Designing a nanobody against a Toprim domain-containing protein

The target is a Toprim domain-containing protein from a Thermoproteota archaeon.

Target sequence: MTRPQLDVEGIRRWAKTLSEESLRGGTLIVVEGRRDIQALVKLGVRARFITVVELAREMRVGGSPAVCGKRYVILTDFDSEGRRIRERLESELGKLGATIVRWPVTGYLRLGLPARVEECSSLEV

Starting nanobody, numbered sequentially along the chain: DVQLQASGGGSVQAGGSLRLSCVASQNINDDIVAGWYRQVPGSQRERVALIFLGDTHYAGSVEGRFTISRDNAKNSIYLQMNNLKPEDSAVYYCRALFSEYYWGQGTQVTVSS

Computed backbone of the complex, before any changes:
Amino acid sequence: MTRPQLDVEGIRRWAKTLSEESLRGGTLIVVEGRRDIQALVKLGVRARFITVVELAREMRVGGSPAVCGKRYVILTDFDSEGRRIRERLESELGKLGATIVRWPVTGYLRLGLPARVEECSSLEV
Amino acid sequence: DVQLQASGGGSVQAGGSLRLSCVASQNINDDIVAGWYRQVPGSQRERVALIFLGDTHYAGSVEGRFTISRDNAKNSIYLQMNNLKPEDSAVYYCRALFSEYYWGQGTQVTVSS
């Protein structure tokens, strides 16, 4: 098995660009839990975060008005469970008029970051 | 802090049924990601079923035989297991995502041939 190599500068650019997407663009970064937030902050992501459960509650309580016109990155884990959560949220947010910003998820995968987002806290970046 | 208490395990002959229950110490509703996992000694826990926002998903080995459900009024998550096979023998755990993931204590299911 080949040991993966970290593209440290690529990761830093990804974190900086994601931070700008959120702080300047208003995009919310959806994560599964607080440990994911801590891991992303350690990578240099400065963003407006919301958890899966908090977002799901807002959708249930507020319906379309709560999310319509808003932009989201769904950065759940990349195992089978996290992919199912992401697919379900993307479908439901789409029905309610939200925009899904996809490049951060694609970039995460291309950078070879851990399948569980919280494990990014173990990286030396 | 959330407590999850799983129960309903036991011994049953192949072809039988069991119903597992998991009671949460906080309110659950459709916002909560809930699931059942199982583990045999020497293996990693495997996801058996997931429920989130009214959508259910199952491992291929149990699809058609197991049903996950939720009763929000009772803060409970269930796994109905029908047509049990010896291969279903394992310790079963419930798991739920509130602000973090929480695990219930295991409940043993033993299916004899």

Every structure and outcome reported here comes from computational prediction rather than measurement.

Mutant 1. Problem: How does L97Y, in the binder's CDR3, compare with the starting design? Solution: It underperforms in silico by a wide margin. Leu97 rests against the target's Glu32, Val52 and Val53, a sensible place for a compact nonpolar side chain. With tyrosine, no reliable binding pose emerges. The longer, rigid ring may fit poorly, though without a pose this remains a guess.

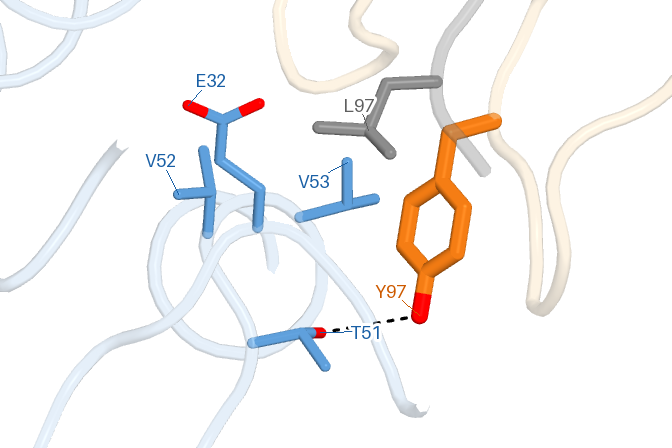
L97Y beside the target's Glu32, Thr51, Val52 and Val53, with the old side chain gray, the new one orange and target residues blue. Each close-up shows one of several predicted models, with close polar atoms joined by dashes; the text follows the consensus of the predictions, so the two can differ.

Mutant 2. Problem: What does the CDR2 replacement L53F do to the starting design? Solution: The mutant falls far behind in silico. Leu53 lies against the target's Arg88 and hydrogen-bonds to it through the backbone. Phe53 keeps both interactions and also reaches the target's Ala56, Met59 and Glu92, while the binder's Asn29 meets the target's Arg60. These contacts do not explain the loss: touching more of the target need not improve a design.

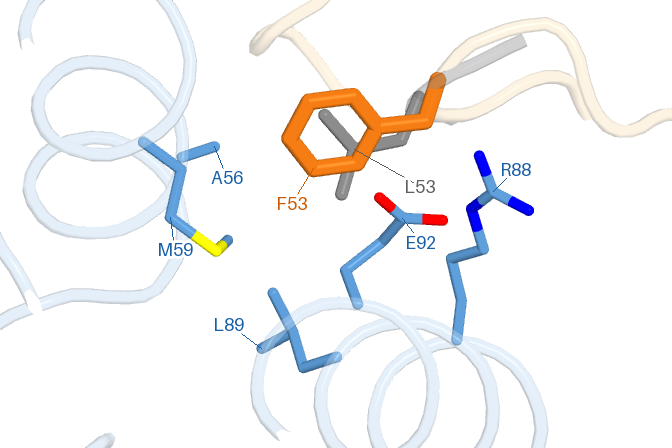
L53F with the target's Ala56, Met59, Arg88, Leu89 and Glu92.

Mutant 3. Problem: Next door in CDR2, what follows from F52S? Solution: Serine underperforms heavily in silico. The Phe52 ring sits against the target's Val52, Ala56, Ile85, Arg88 and Leu89, a largely nonpolar patch formed by helices. The mutant cannot be placed on the target with any confidence, plausibly because a small polar side chain leaves that patch uncovered.

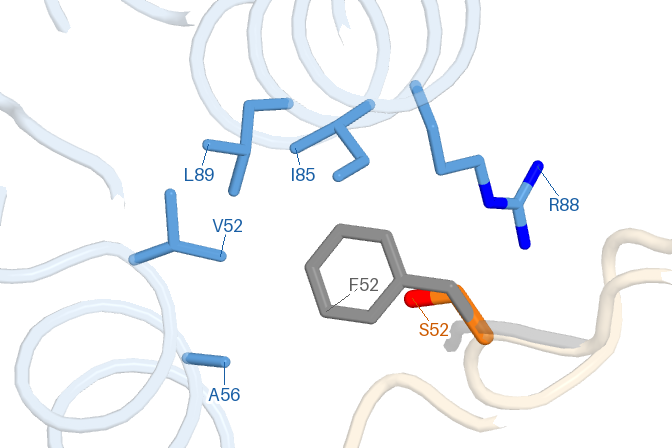
F52S laid onto the earlier design's pose, with the target's Val52, Ala56, Ile85, Arg88 and Leu89.

Mutant 4. Problem: How does the binder respond to L50F, also in CDR2? Solution: This mutant outperforms the starting design in silico and becomes the running best. Leu50 lies against the target's Glu81 and Arg84, and Phe50 has the same partners. Although both partners end in charged groups, their side chains have hydrocarbon stems, which a flat ring may cover more effectively than leucine does.

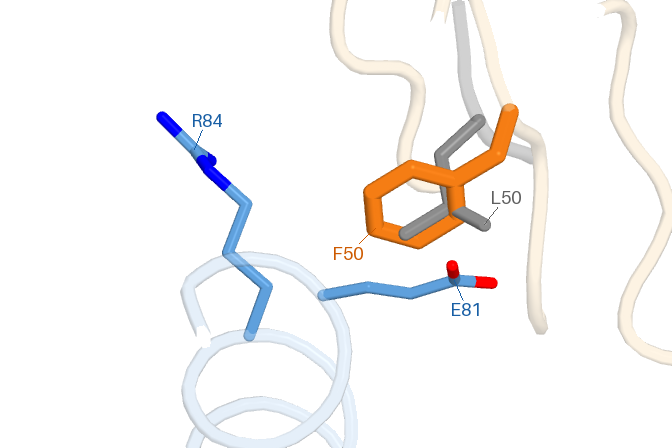
L50F with the target's Glu81 and Arg84.

Mutant 5. Problem: With Phe50 in place, what is the effect of L97W in CDR3? Solution: In silico, it badly underperforms the running best. Leu97 here contacts the target's Glu32 and Val53, and Trp97 does too, so the partners alone give no explanation. Taken with the tyrosine result, this suggests that the position tolerates large aromatic side chains poorly. Leucine stays.

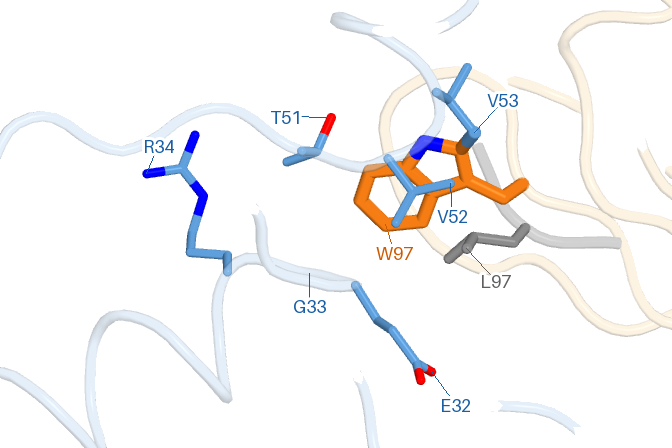
L97W with the target's Glu32, Gly33, Arg34, Thr51, Val52 and Val53.

Mutant 6. Problem: What happens when F98Y adds a hydroxyl to a CDR3 ring? Solution: The mutant outperforms the running best in silico, and the replacement is carried forward. Phe98 only grazes the target's Val53, and Tyr98 only grazes Val53 and Glu32. Elsewhere, salt bridges form from the binder's Arg47 to the target's Asp79 and from the binder's Glu100 to the target's Arg34. The benefit may therefore be indirect, perhaps a small shift in how the nanobody sits.

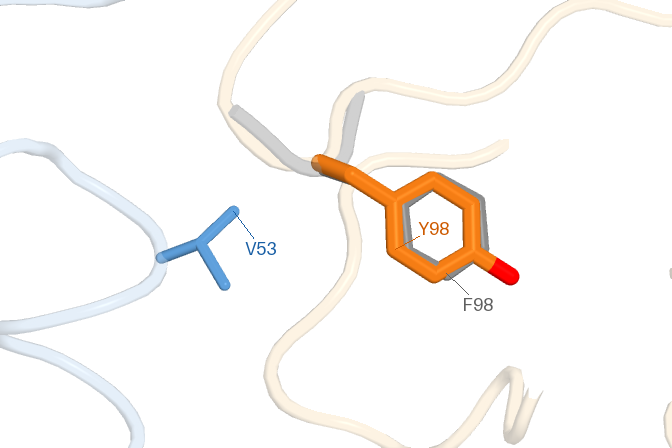
F98Y with the target's Val53.

Mutant 7. Problem: How does F52L fare in CDR2 of the running best, which now carries Phe50 and Tyr98? Solution: It underperforms sharply in silico. Leu52 retains the target's Ile85 and Arg88 but no longer reaches Val52, Ala56 or Leu89. The binder's Val33 also leaves the target's Ile85, and the binder's Arg47 loses its bonds to the target's Asp79 and Ser80. Being nonpolar seems insufficient here, since the patch apparently calls for the breadth of a ring.

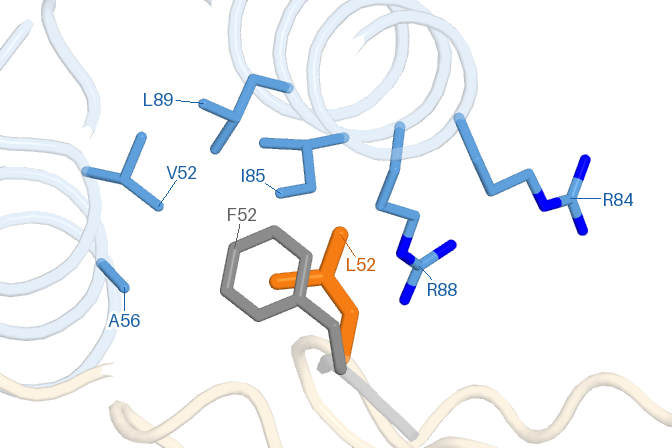
F52L with the target's Val52, Ala56, Arg84, Ile85, Arg88 and Leu89.

Mutant 8. Problem: What does a negative charge at the same position, F52D, bring? Solution: The result is a large underperformance in silico, and no trustworthy pose is found. Aspartate could in principle pair with the target's Arg88, but most of the surface under Phe52 is hydrocarbon, where burying a charge is costly. As with serine and leucine, the likely trouble is the loss of a broad nonpolar cover.

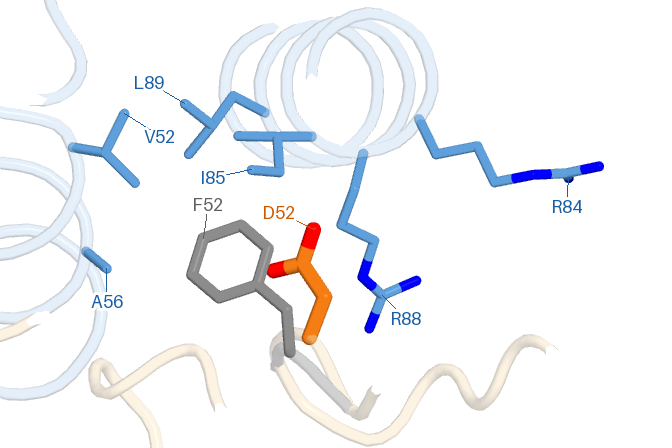
F52D laid onto the earlier design's pose, with the target's Val52, Ala56, Arg84, Ile85, Arg88 and Leu89.

Mutant 9. Problem: Farther along CDR2, how does H57D compare with the running best? Solution: The two are about level in silico, so histidine stays. His57 leans on the target's Arg84 and hydrogen-bonds to it, whereas Asp57 leans on it and forms a salt bridge. The binder's Asp55 and Asp31 gain bridges to the target's Arg84 and Arg57, respectively, and the binder's Phe50 reaches the target's Ile85. However, the binder's Arg47 loses its bridges to the target's Asp79 and Glu81, so gains and losses may cancel.

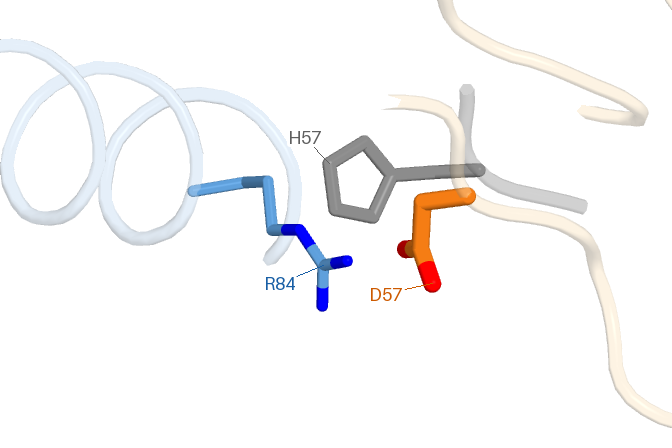
H57D with the target's Arg84.

Mutant 10. Problem: What does L53F do in CDR2 now that Phe50 and Tyr98 are present? Solution: It underperforms the running best in silico. As before, Phe53 preserves leucine's contact and backbone hydrogen bond with the target's Arg88 and adds Ala56, Met59 and Glu92. This time the binder's Arg47 loses its salt bridges to the target's Asp79 and Glu81, and the binder's Glu100 loses its bridge to the target's Arg34. Those losses may contribute, but they cannot account for the earlier setback with the same replacement.

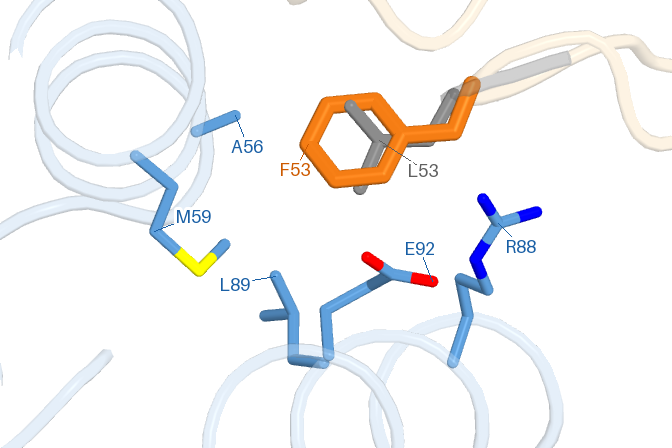
L53F with the target's Ala56, Met59, Arg88, Leu89 and Glu92.

Mutant 11. Problem: Over in CDR1, what comes of V33F? Solution: The mutant roughly matches the running best in silico and is not kept. Val33 touches the target's Ile85, and Phe33 extends to Glu81 as well. The binder's Tyr37, Leu97 and Glu100 gain contacts with the target's Glu81, Val52 and Arg34 backbone, respectively, while the binder's Arg47 gives up its packing on Glu81 and its bridges to Asp79 and Glu81. The ring appears to fit, but only trades some interactions for others.

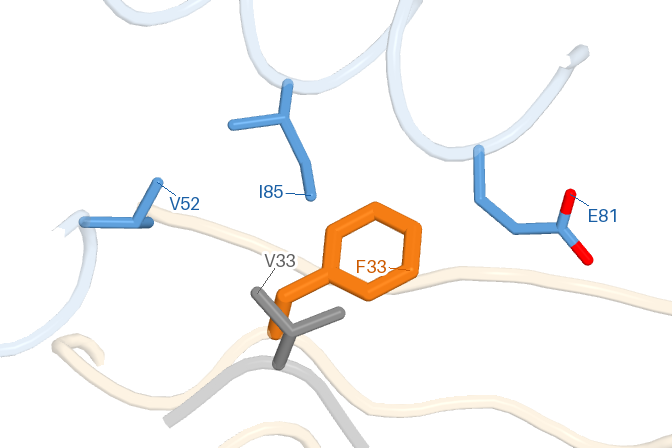
V33F with the target's Val52, Glu81 and Ile85.

Mutant 12. Problem: What is the consequence of R95N, at the base of CDR3? Solution: Asparagine underperforms severely in silico. Arg95 forms a salt bridge with the target's Glu81, whereas the shorter, neutral Asn95 has no consistent contact with the target. This charge pair therefore seems important, although a replacement that removes both length and charge cannot show which matters more.

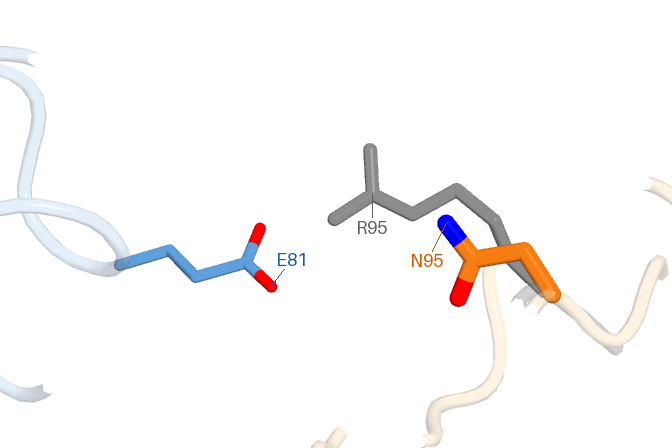
R95N with the target's Glu81.

Mutant 13. Problem: How does F50R, which puts a positive charge into CDR2, perform? Solution: It underperforms the running best in silico. Phe50 lies against the target's Glu81 and Arg84, but Arg50 merely brushes Arg84 and Ile85. The binder's Arg47 loses its salt bridge to the target's Asp79, its hydrogen bond to Ser80 and its packing on Glu81, and ends up near the like-charged Arg84. Although the binder's Leu97 gains the target's Val52, lost ring packing and crowded positive charges probably outweigh that.

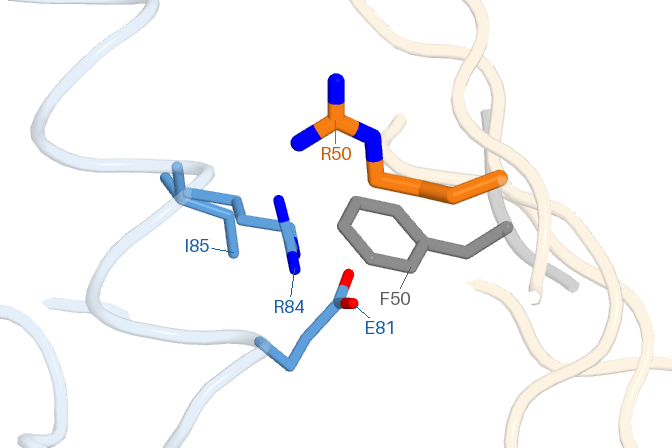
F50R with the target's Glu81, Arg84 and Ile85.

Mutant 14. Problem: What changes when D55Q removes a negative charge from CDR2? Solution: Performance in silico is essentially unchanged, and aspartate is retained. Asp55 both rests on the target's Arg88 and forms a salt bridge with it, while Gln55 keeps only the packing. This bridge seems dispensable, unlike the one from the binder's Arg95, perhaps because water competes well for these charges.

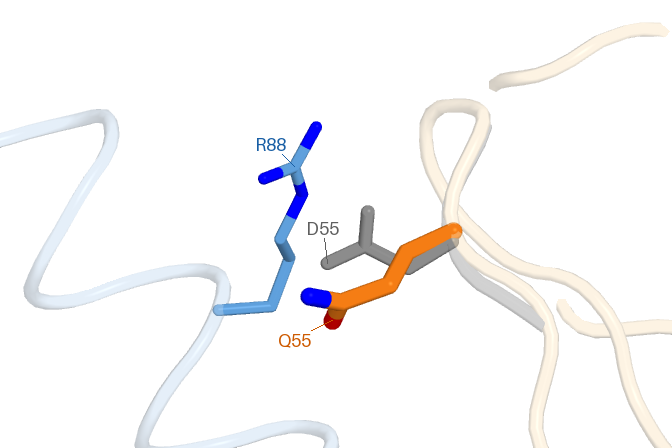
D55Q with the target's Arg88.

Mutant 15. Problem: How does the design respond to S99Q in CDR3? Solution: Glutamine outperforms serine in silico, giving a new running best. Ser99 makes a backbone-to-backbone hydrogen bond with the target's Arg34. Gln99 keeps it, packs against the target's Arg34 and Glu54, and hydrogen-bonds to Glu54 and to Thr51 on a strand. The longer side chain, whose amide can both donate and accept hydrogen bonds, probably suits this polar site well enough to outweigh the lost salt bridge between the binder's Glu100 and the target's Arg34.

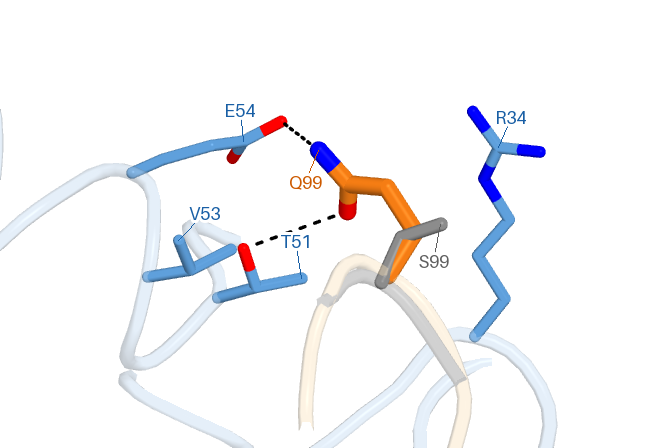
S99Q with the target's Arg34, Thr51, Val53 and Glu54.

Mutant 16. Problem: With Gln99 on board, what does F50K do in CDR2? Solution: Lysine greatly underperforms phenylalanine in silico. Lys50 contacts the target's Glu81 and forms a salt bridge with it, but abandons the ring's packing against Arg84. The binder's His57 also loses its hydrogen bond to that arginine, while the binder's Asp55 gains a bridge to it. Together with the leucine and arginine results, this suggests that covering both Glu81 and Arg84 with a nonpolar side chain is worth more than pairing with one charge.

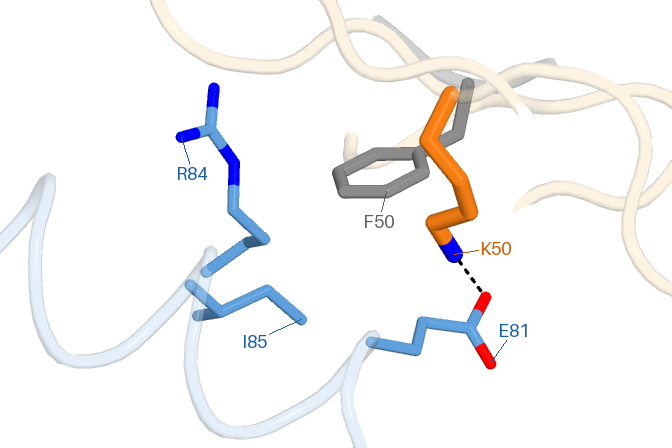
F50K with the target's Glu81, Arg84 and Ile85.

The best design overall is mutant 15, which combines L50F, F98Y and S99Q. It far outperforms the starting design in silico, and its interface is predicted with confidence.

Final sequence: DVQLQASGGGSVQAGGSLRLSCVASQNINDDIVAGWYRQVPGSQRERVAFIFLGDTHYAGSVEGRFTISRDNAKNSIYLQMNNLKPEDSAVYYCRALYQEYYWGQGTQVTVSS

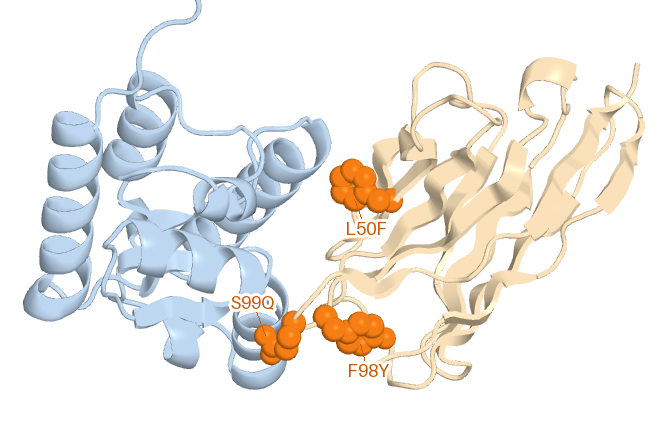
The whole final complex, with the target pale blue, the binder pale orange and the side chains that differ from the start shown as orange spheres.

The predictions favor a binder that covers the target's Val52, Ala56, Ile85, Arg88 and Leu89 with the broad ring of Phe52, and lays a second ring, Phe50, over the target's Glu81 and Arg84. They also favor the long, positive Arg95 paired with the target's Glu81, and the neutral amide of Gln99 reaching the target's Thr51 and Glu54. Tyrosine is preferred to phenylalanine at binder position 98, although it hardly touches the target. Binder positions 33, 55 and 57 tolerate the replacements tried, without benefit.

The predictions argue against smaller side chains at binder position 52, positive charges at 50, a short neutral residue at 95, and aromatic rings in place of the leucines at 53 and 97. On this target, an extra contact or salt bridge does not by itself make a better predicted design.